# Design review of a minibinder for NicR

The target is the HTH-type transcriptional repressor NicR from Ferrimicrobium.

Target sequence: MDGDEGEEFGLFEELRPFGEIVAFMLSILGAMELRSFRVLMTSVSLEPRTFGVLRALADVGSAKQHHLSQLAQVPASTMVAILDELEAADLVSRDPDPGDRRAHQVSLTAQGRDLIERATALAWRHEQEITAGLSANDRKALLDALSLVFRNLKRPG

Starting binder sequence: SLDKAIEFLEKFLKLLIEDLKELIKKTKKKGTKSGTKMEYEELIEIIKDQIDFFKWLIEELKKQQ

Computed backbone of the complex, before any changes:
């Protein structure tokens, strides 16, 4: 409702010159969004990195552990620990690869699929909330601009 | 106003500091599994960097007053 009258300030304008610098504003907004997402995922007992691992696995169905590390952008040693946790919680299973018994395929259990579906629904609602007020054209323009910034940031330097 | 922007950032910084304290407690809790502990430790480092950034930012903004 209209009870919060302390909201009238333009962060970008009040932070000048920093508010005119993309890199700086990305740092501020990135911190705010990461915290918001982390808090949201706590409601389903997930941490953001764990959500990313489950989401990646849900997208491909099953994967070898090293491939999952690449998909989720998680170091291999960290992935071992994460998968130990997820298996203990009955959210994933690790099964011998039919073609190589020393390799393991990782897949979601029924509980893992249920959890990632609920978490994904929360993530979509969160997306709607943070983009409220943006038209479809504004949203696409923002994503296009961010994609270009990403390409520039990943250049070797 | 600049005062309102600083108040907003200070409130957010306080939330980050509270989050950091909670995560540190969670890493010391007996029975915390190794994967969860590793994730908390990585998040702790991220939040420490963010706290440093917001402290610096707030100081810079206060110089403009």
């Amino acid at each position: 409702m209209d009870g919060d009258e302390g909201e009238e300030f333009g962060l970008f304008e009040e932070l000048r010159p920093f508010g005119e610098i993309v890199a700086f504003m990305l740092s501020i907004l990135g911190a705010m969004e990461l915290r918001s997402f982390r808090v949201l995922m706590t409601s389903v007992s997930l941490e953001p990195r764990t959500f990313g691992v489950l989401r990646a696995l849900a997208d491909v169905g099953s994967a070898k552990q090293h491939h999952l590390s690449q998909l989720a952008q998680v170091p291999a040693s960290t992935m071992v620990a994460i998968l130990d946790e997820l298996e203990a919680a009955d959210l994933v299973s690790r099964d011998p690869d039919p073609g190589d018994r020393r390799a393991h395929q990782v897949s979601l259990t029924a509980q893992g699929r249920d959890l990632i579906e609920r978490a994904t629904a929360l993530a979509w609602r969160h997306e709607q909330e943070i983009t409220a007020g943006l038209s479809a054209n504004d949203r696409k323009a923002l994503l296009d601009a961010l994609s270009l910034v990403f390409r520039n940031l990943k250049r070797p330097g | 106003s600049l005062d309102k922007a600083i108040e907003f950032l200070e409130k957010f910084l306080k939330l980050l500091i509270e989050d950091l304290k909670e995560l540190i407690k969670k890493t010391k809790k007996k029975g915390t599994k190794s994967g969860t502990k590793m994730e908390y430790e990585e998040l702790i480092e991220i939040i420490k960097d963010q706290i440093d950034f917001f402290k610096w930012l707030i100081e810079e903004l206060k110089k403009q007053q």

All structures and outcomes described here are computed predictions, and none has been checked by experiment.

1. The first variant swaps D to W at position 19 and M to S at position 38 of the binder. D19 forms salt bridges with target R35 and R38, while M38 rests against target T78. Predicted binding is much weaker, so the starting design stays. The variant cannot be placed reliably on the target, which leaves its contacts unknown. Losing an acid beside two arginines is one plausible cost.

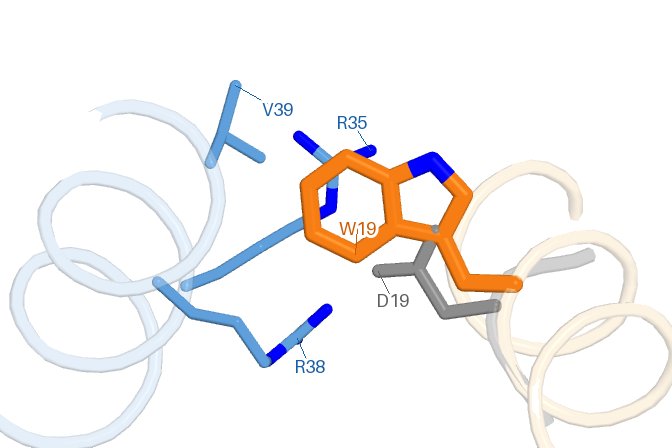
D to W at position 19, overlaid on the starting pose, with the old side chain in gray, the new one in orange and target R35, R38 and V39 in blue. Dashes in these pictures mark polar contacts in a single prediction; the text follows the consensus of the predictions, so the two can differ.

2. The swaps are E to Q at position 39 and L to F at position 57. E39 hydrogen-bonds to target R49 and T50 but lies near the like-charged target E47; L57 touches target F18 and I28. Predicted affinity increases greatly, and both swaps carry forward. Q39 keeps the hydrogen bonds and adds one to the target T50 backbone, while F57 also reaches target L15 and F24. Relief of charge repulsion and fuller hydrophobic packing may both contribute.

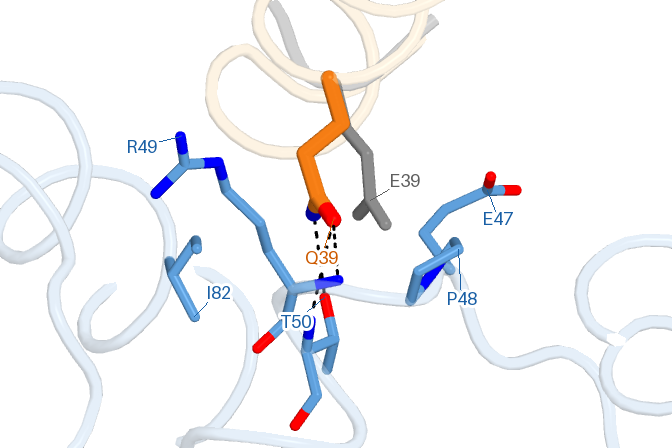
E to Q at position 39, among target E47, P48, R49, T50 and I82.

3. This variant changes A to L at position 5 and M to S at position 38. A5 sits against target E14 and L15, and M38 against target T78. The calculation strongly disfavors the pair relative to the best design so far. L5 finds no new partners, S38 has no lasting contact, and binder T36 loses its backbone hydrogen bond to target E85. Crowding at position 5 or lost packing at position 38 could be responsible.

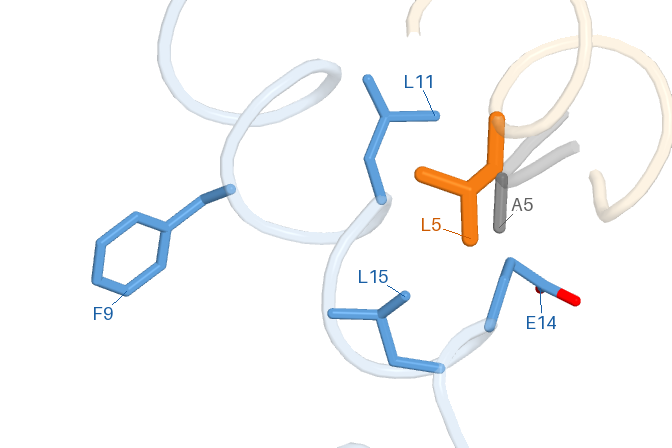
A to L at position 5, beside target F9, L11, E14 and L15.

4. Next come K to R at position 4 and Q to A at position 64, where the old residues touch target F9 and F18, respectively. The variant is a better predicted binder and becomes the best design so far. Both contacts survive, and R4 adds a salt bridge to target E14, although binder S1 loses its hydrogen bond there. The new charge pair is a likely benefit, but its effect is not isolated from that of A64.

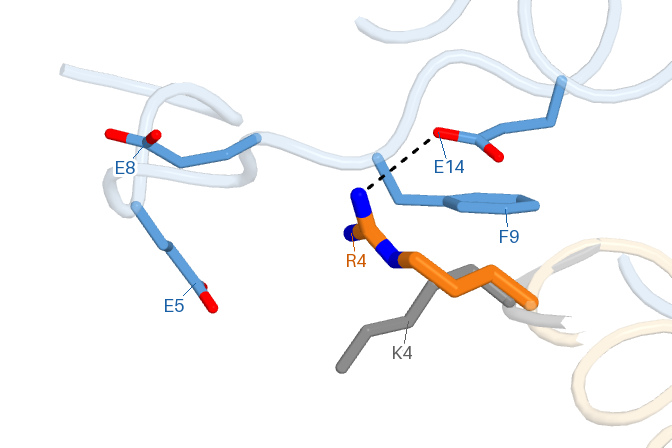
K to R at position 4, with target E5, E8, F9 and E14.

5. The swaps are K to P at position 33, in the loop between the binder's helices, and L to A at position 43. K33 leans on target E85, and L43 on target R38. Together they are predicted to strengthen binding, and both are kept. P33 still meets target E85, but A43 makes no steady contact and some packing is lost elsewhere. The contacts do not explain the gain; proline may stiffen the loop.

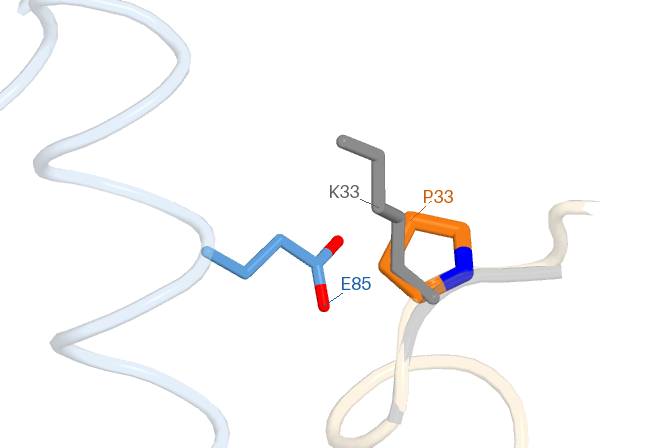
K to P at position 33, next to target E85.

6. This variant combines R to Q at position 4 with Q to L at position 39. R4 touches target F9 and pairs with target E14, while Q39 hydrogen-bonds to target R49 and T50. Predicted affinity decreases sharply, and neither swap is kept. Q4 retains only the contact with target F9, and L39 reaches target I82 but has no polar side-chain atoms. The added packing probably cannot repay the lost salt bridge and hydrogen bonds.

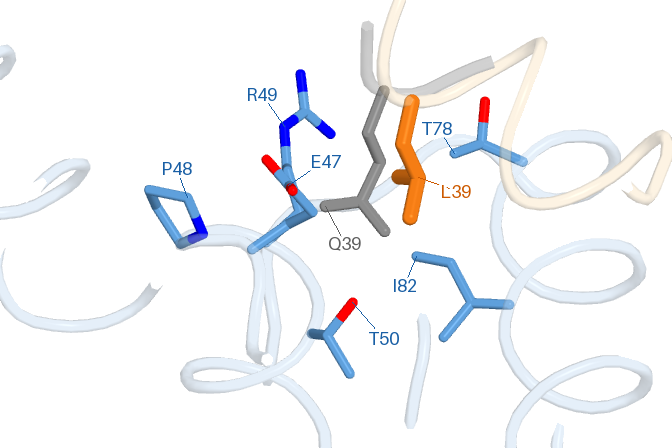
Q to L at position 39, near target E47, R49, T50, T78 and I82.

7. The swaps are A to W at position 5 and L to Y at position 61. A5 contacts target E14 and L15; L61 contacts target L15 and F18. Predicted binding is weaker than for the best design so far. Each ring keeps only target L15, and binder R4 loses its hold on target F9 and E14. The bulky tryptophan may displace its neighbor.

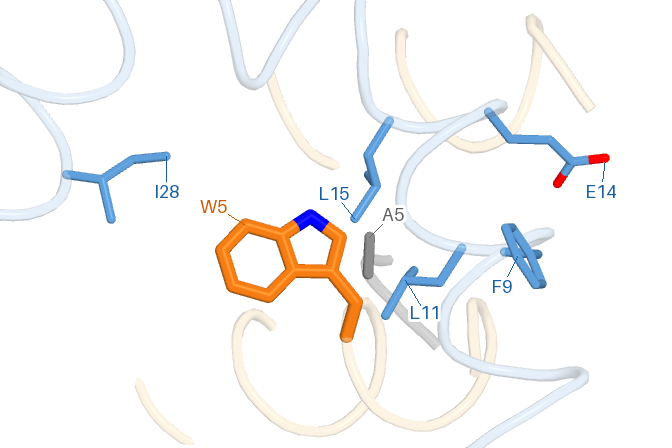
A to W at position 5, with target F9, L11, E14, L15 and I28.

8. Here L to I at position 9 accompanies I to M at position 47. L9 lies against target I28, while I47 only grazes target R38. The pair is disfavored by the calculation and set aside. I9 shifts to target L15, M47 has no stable partner, and binder D19 loses its salt bridge to target R38. That indirect loss may account for part of the decline.

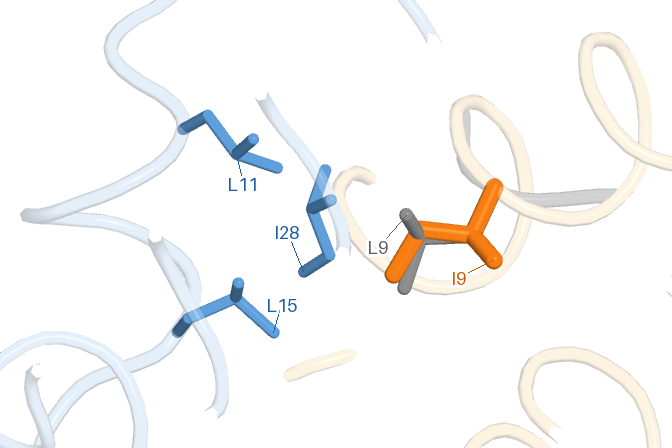
L to I at position 9, beside target L11, L15 and I28.

9. This variant swaps D to S at position 19 and P to R at position 33. D19 pairs with target R35 and R38, and P33 touches target E85. It is a much poorer predicted binder than the best design so far. S19 offers only a hydrogen bond to target R35, and R33 touches target E85 without forming a salt bridge. The missing negative charge is a likely cause, perhaps along with a looser loop.

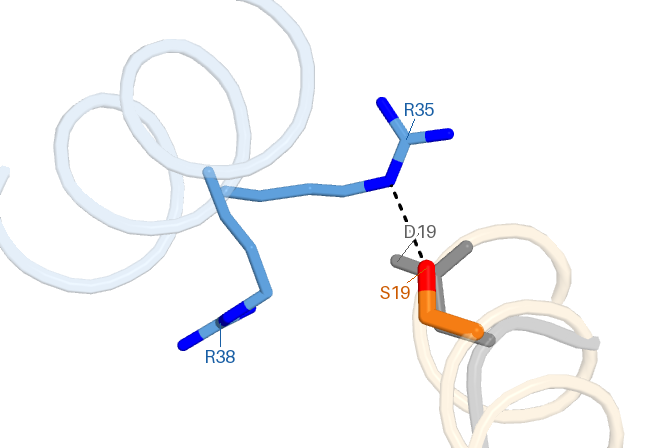
D to S at position 19, facing target R35 and R38.

10. The swaps are D to E at position 19 and W to V at position 56. D19 bridges target R35 and R38, while W56 rests on target F24. Predicted affinity decreases, so both are dropped. E19 preserves the salt bridges, whereas V56 no longer reaches the target. Lost aromatic packing is the more visible explanation, though the longer acid may carry its own cost.

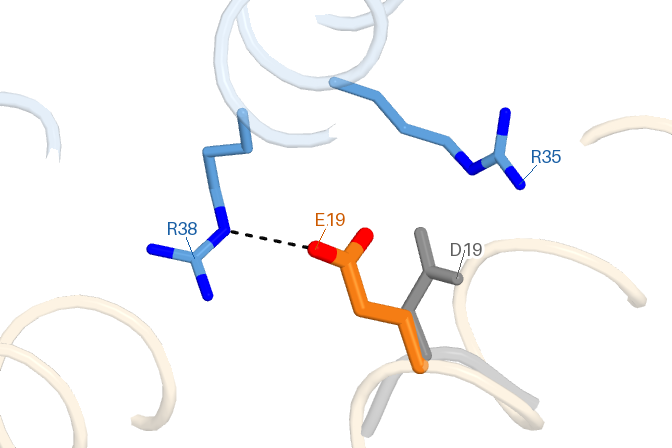
D to E at position 19, with target R35 and R38.

11. Q to E at position 39 and F to L at position 57 restore two starting residues. Q39 hydrogen-bonds to target R49 and T50, and F57 nestles among target L15, F18, F24 and I28. This is predicted to weaken binding greatly and is not kept. E39 retains the hydrogen bonds but puts a negative charge near target E47, while L57 touches only target I28. Repulsion and poorer filling are both plausible, and their shares cannot be separated.

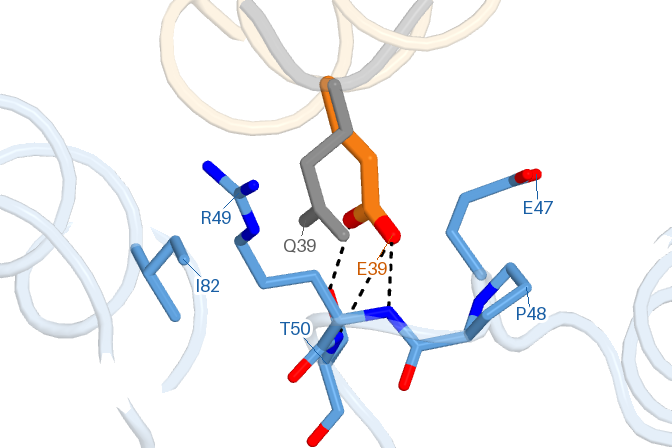
Q to E at position 39, among target E47, P48, R49, T50 and I82.

12. This variant pairs Y to L at position 40 with Q to I at position 50. Y40 lies against target E47, and Q50 against target A31. Predicted binding is far weaker than for the best design so far. L40 scarcely reaches target E47, while I50 still meets target A31. Losing the ring's reach may matter, as may placing a beta-branched residue in the helix.

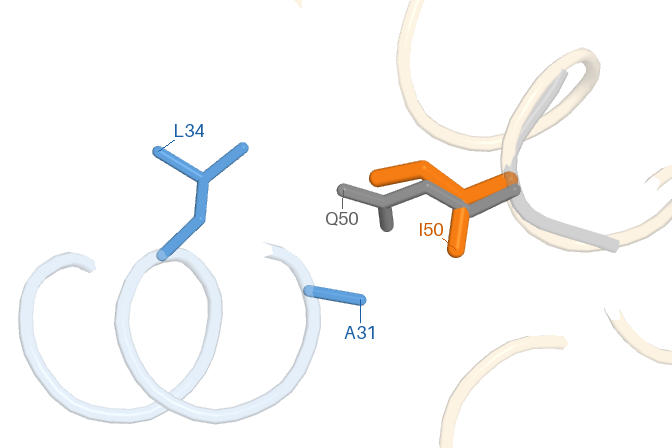
Q to I at position 50, near target A31 and L34.

13. The swaps are L to I at position 2 and Q to D at position 39. L2 contacts target L15, and Q39 hydrogen-bonds to target R49 and T50. The variant is strongly disfavored by the calculation and is discarded. I2 merely brushes target E14. D39 gains a salt bridge to target R49 but loses glutamine's hydrogen bonds and packing, suggesting that a charge pair from a shorter side chain is a poor substitute.

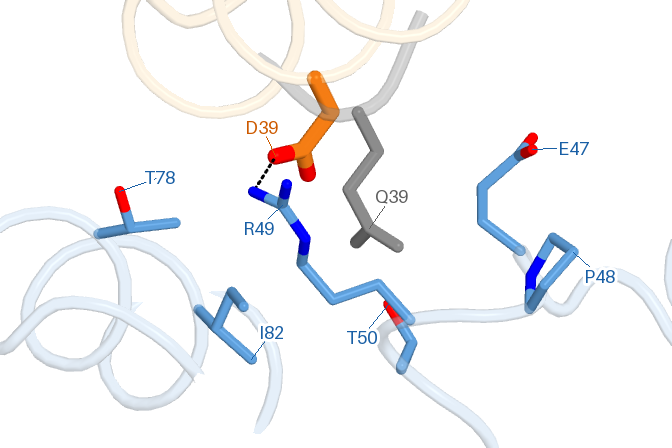
Q to D at position 39, with target E47, R49, T50, T78 and I82.

14. Here R to N at position 4 joins D to E at position 19. R4 engages target F9 and E14, and D19 pairs with target R35 and R38. The result is a poorer predicted binder, and neither swap carries forward. N4 hardly reaches either partner, while E19 again keeps its salt bridges. The loss at position 4 seems the likelier cause, although E19 is not tested alone.

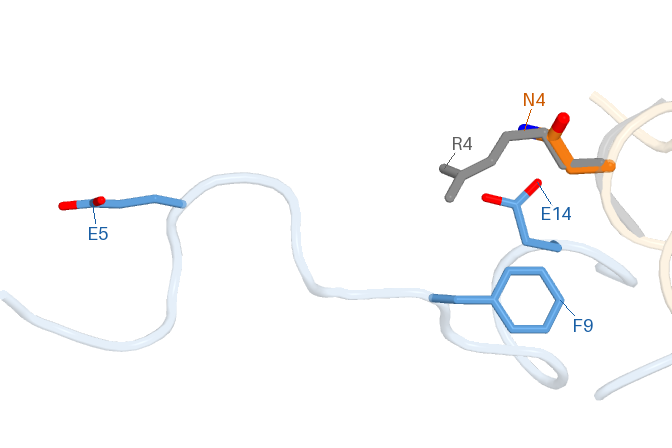
R to N at position 4, beside target E5, F9 and E14.

15. This variant swaps R to K at position 4 and Q to E at position 39. R4 contacts target F9 and E14; Q39 bonds to target R49 and T50. Predicted affinity decreases steeply, leaving the best design so far unchanged. K4 touches target E14 without a salt bridge, and E39 brings like charge near target E47 and loses the bond to the target T50 backbone. Binder F57 is still present and apparently cannot offset these changes.

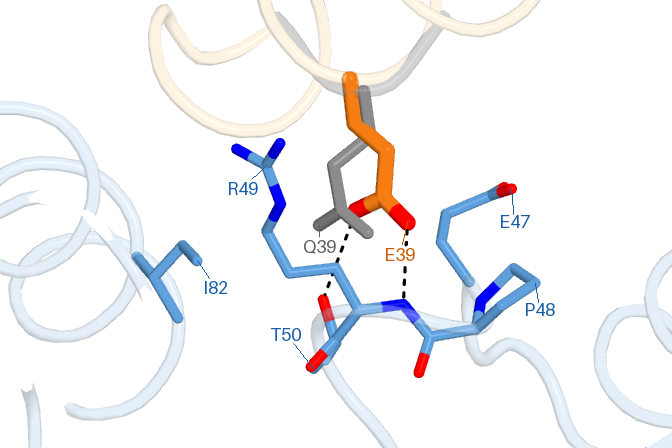
Q to E at position 39, beside target E47, P48, R49, T50 and I82.

16. The swaps are Y to L at position 40 and E to R at position 42. Y40 rests on target E47, and E42 forms a salt bridge with target R49. They are predicted to weaken binding substantially and are dropped. L40 again makes only glancing contact, and R42 sets a positive charge beside target R49. Turning attraction into repulsion probably adds to the packing loss.

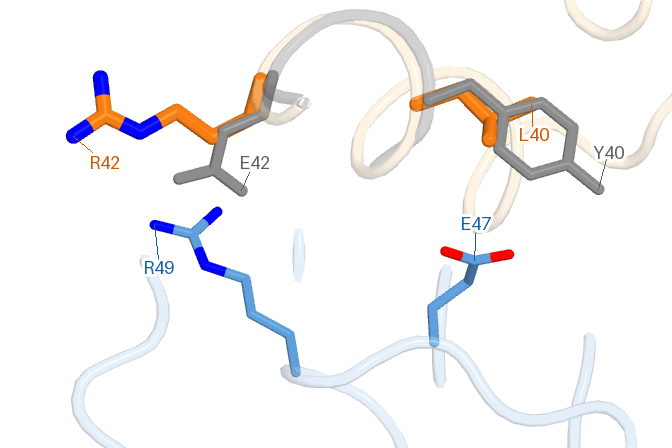
E to R at position 42 and Y to L at position 40, with target E47 and R49.

17. T to H at position 36 comes with F to W at position 54. T36 hydrogen-bonds to target E85, while F54 covers target I28 and A31. Predicted binding is much weaker than for the best design so far. H36 keeps those bonds and adds contact with target E47. W54 trades target A31 for S27, and binder Q50 and W56 lose target A31 and F24, respectively. The larger ring may disturb how this helix sits.

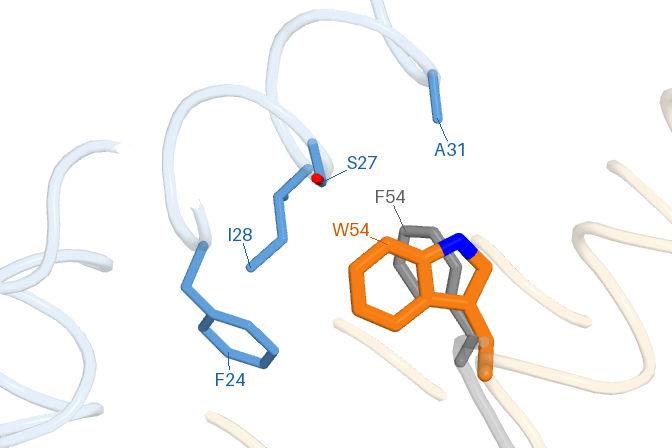
F to W at position 54, among target F24, S27, I28 and A31.

18. This variant swaps K to Q at position 11 and Q to M at position 39. K11 only skims target M1, and Q39 hydrogen-bonds to target R49 and T50. The calculation disfavors the pair, and it is not kept. Q11 has no consistent contact. M39, like leucine, touches target E47, R49 and I82 without the hydrogen bonds, which again suggests that this site prefers an amide.

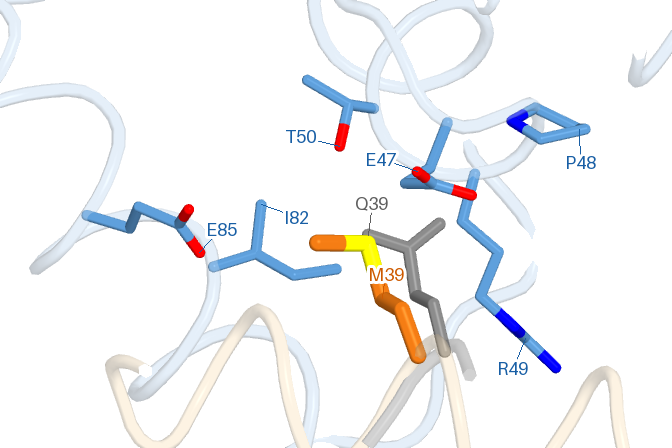
Q to M at position 39, near target E47, R49, T50, I82 and E85.

The best design overall is variant 5, whose predicted binding is much stronger than that of the starting design and whose interface is modelled with confidence. It carries R4, P33, Q39, A43, F57 and A64.

Final binder sequence: SLDRAIEFLEKFLKLLIEDLKELIKKTKKKGTPSGTKMQYEEAIEIIKDQIDFFKWFIEELKKAQ

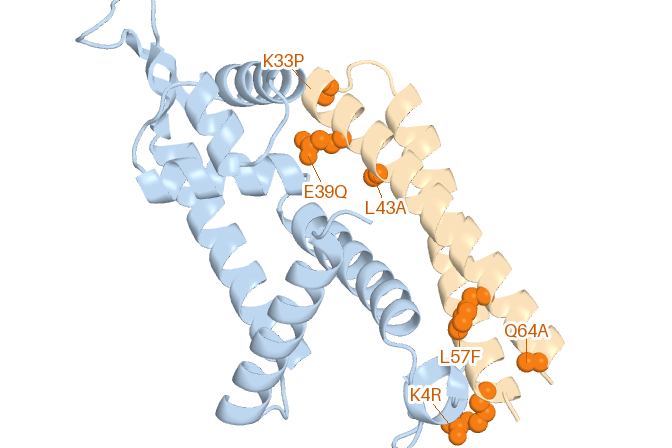
The final complex, with the target in pale blue, the binder in pale orange and the side chains that differ from the start as orange spheres.

Because the swaps come in pairs, the preference at any one position is an inference. The predictions favor a binder that covers the target's hydrophobic surface with well-fitted aromatic rings: F57 against target L15, F18, F24 and I28, F54 against target I28 and A31, and W56 against target F24. Binder F8, F12 and F53 extend this surface but are never varied. Extra bulk is not generally rewarded, since variants with W at position 54, or L or W in place of the small A5, are disfavored.

Around this patch, the predictions favor matched charges: binder R4 for target E14, an acid at position 19 for target R35 and R38, and binder E42 for target R49. Position 39 appears to need a neutral hydrogen-bonding side chain, with glutamine reaching target R49 and T50 without repelling target E47. Nearby, the favored design keeps Y40 against target E47, and P33 and T36 against target E85. The calculations argue against acidic or hydrophobic residues at position 39, against removing or reversing the paired charges, and against trimming the side chains at positions 38, 40, 56 and 57.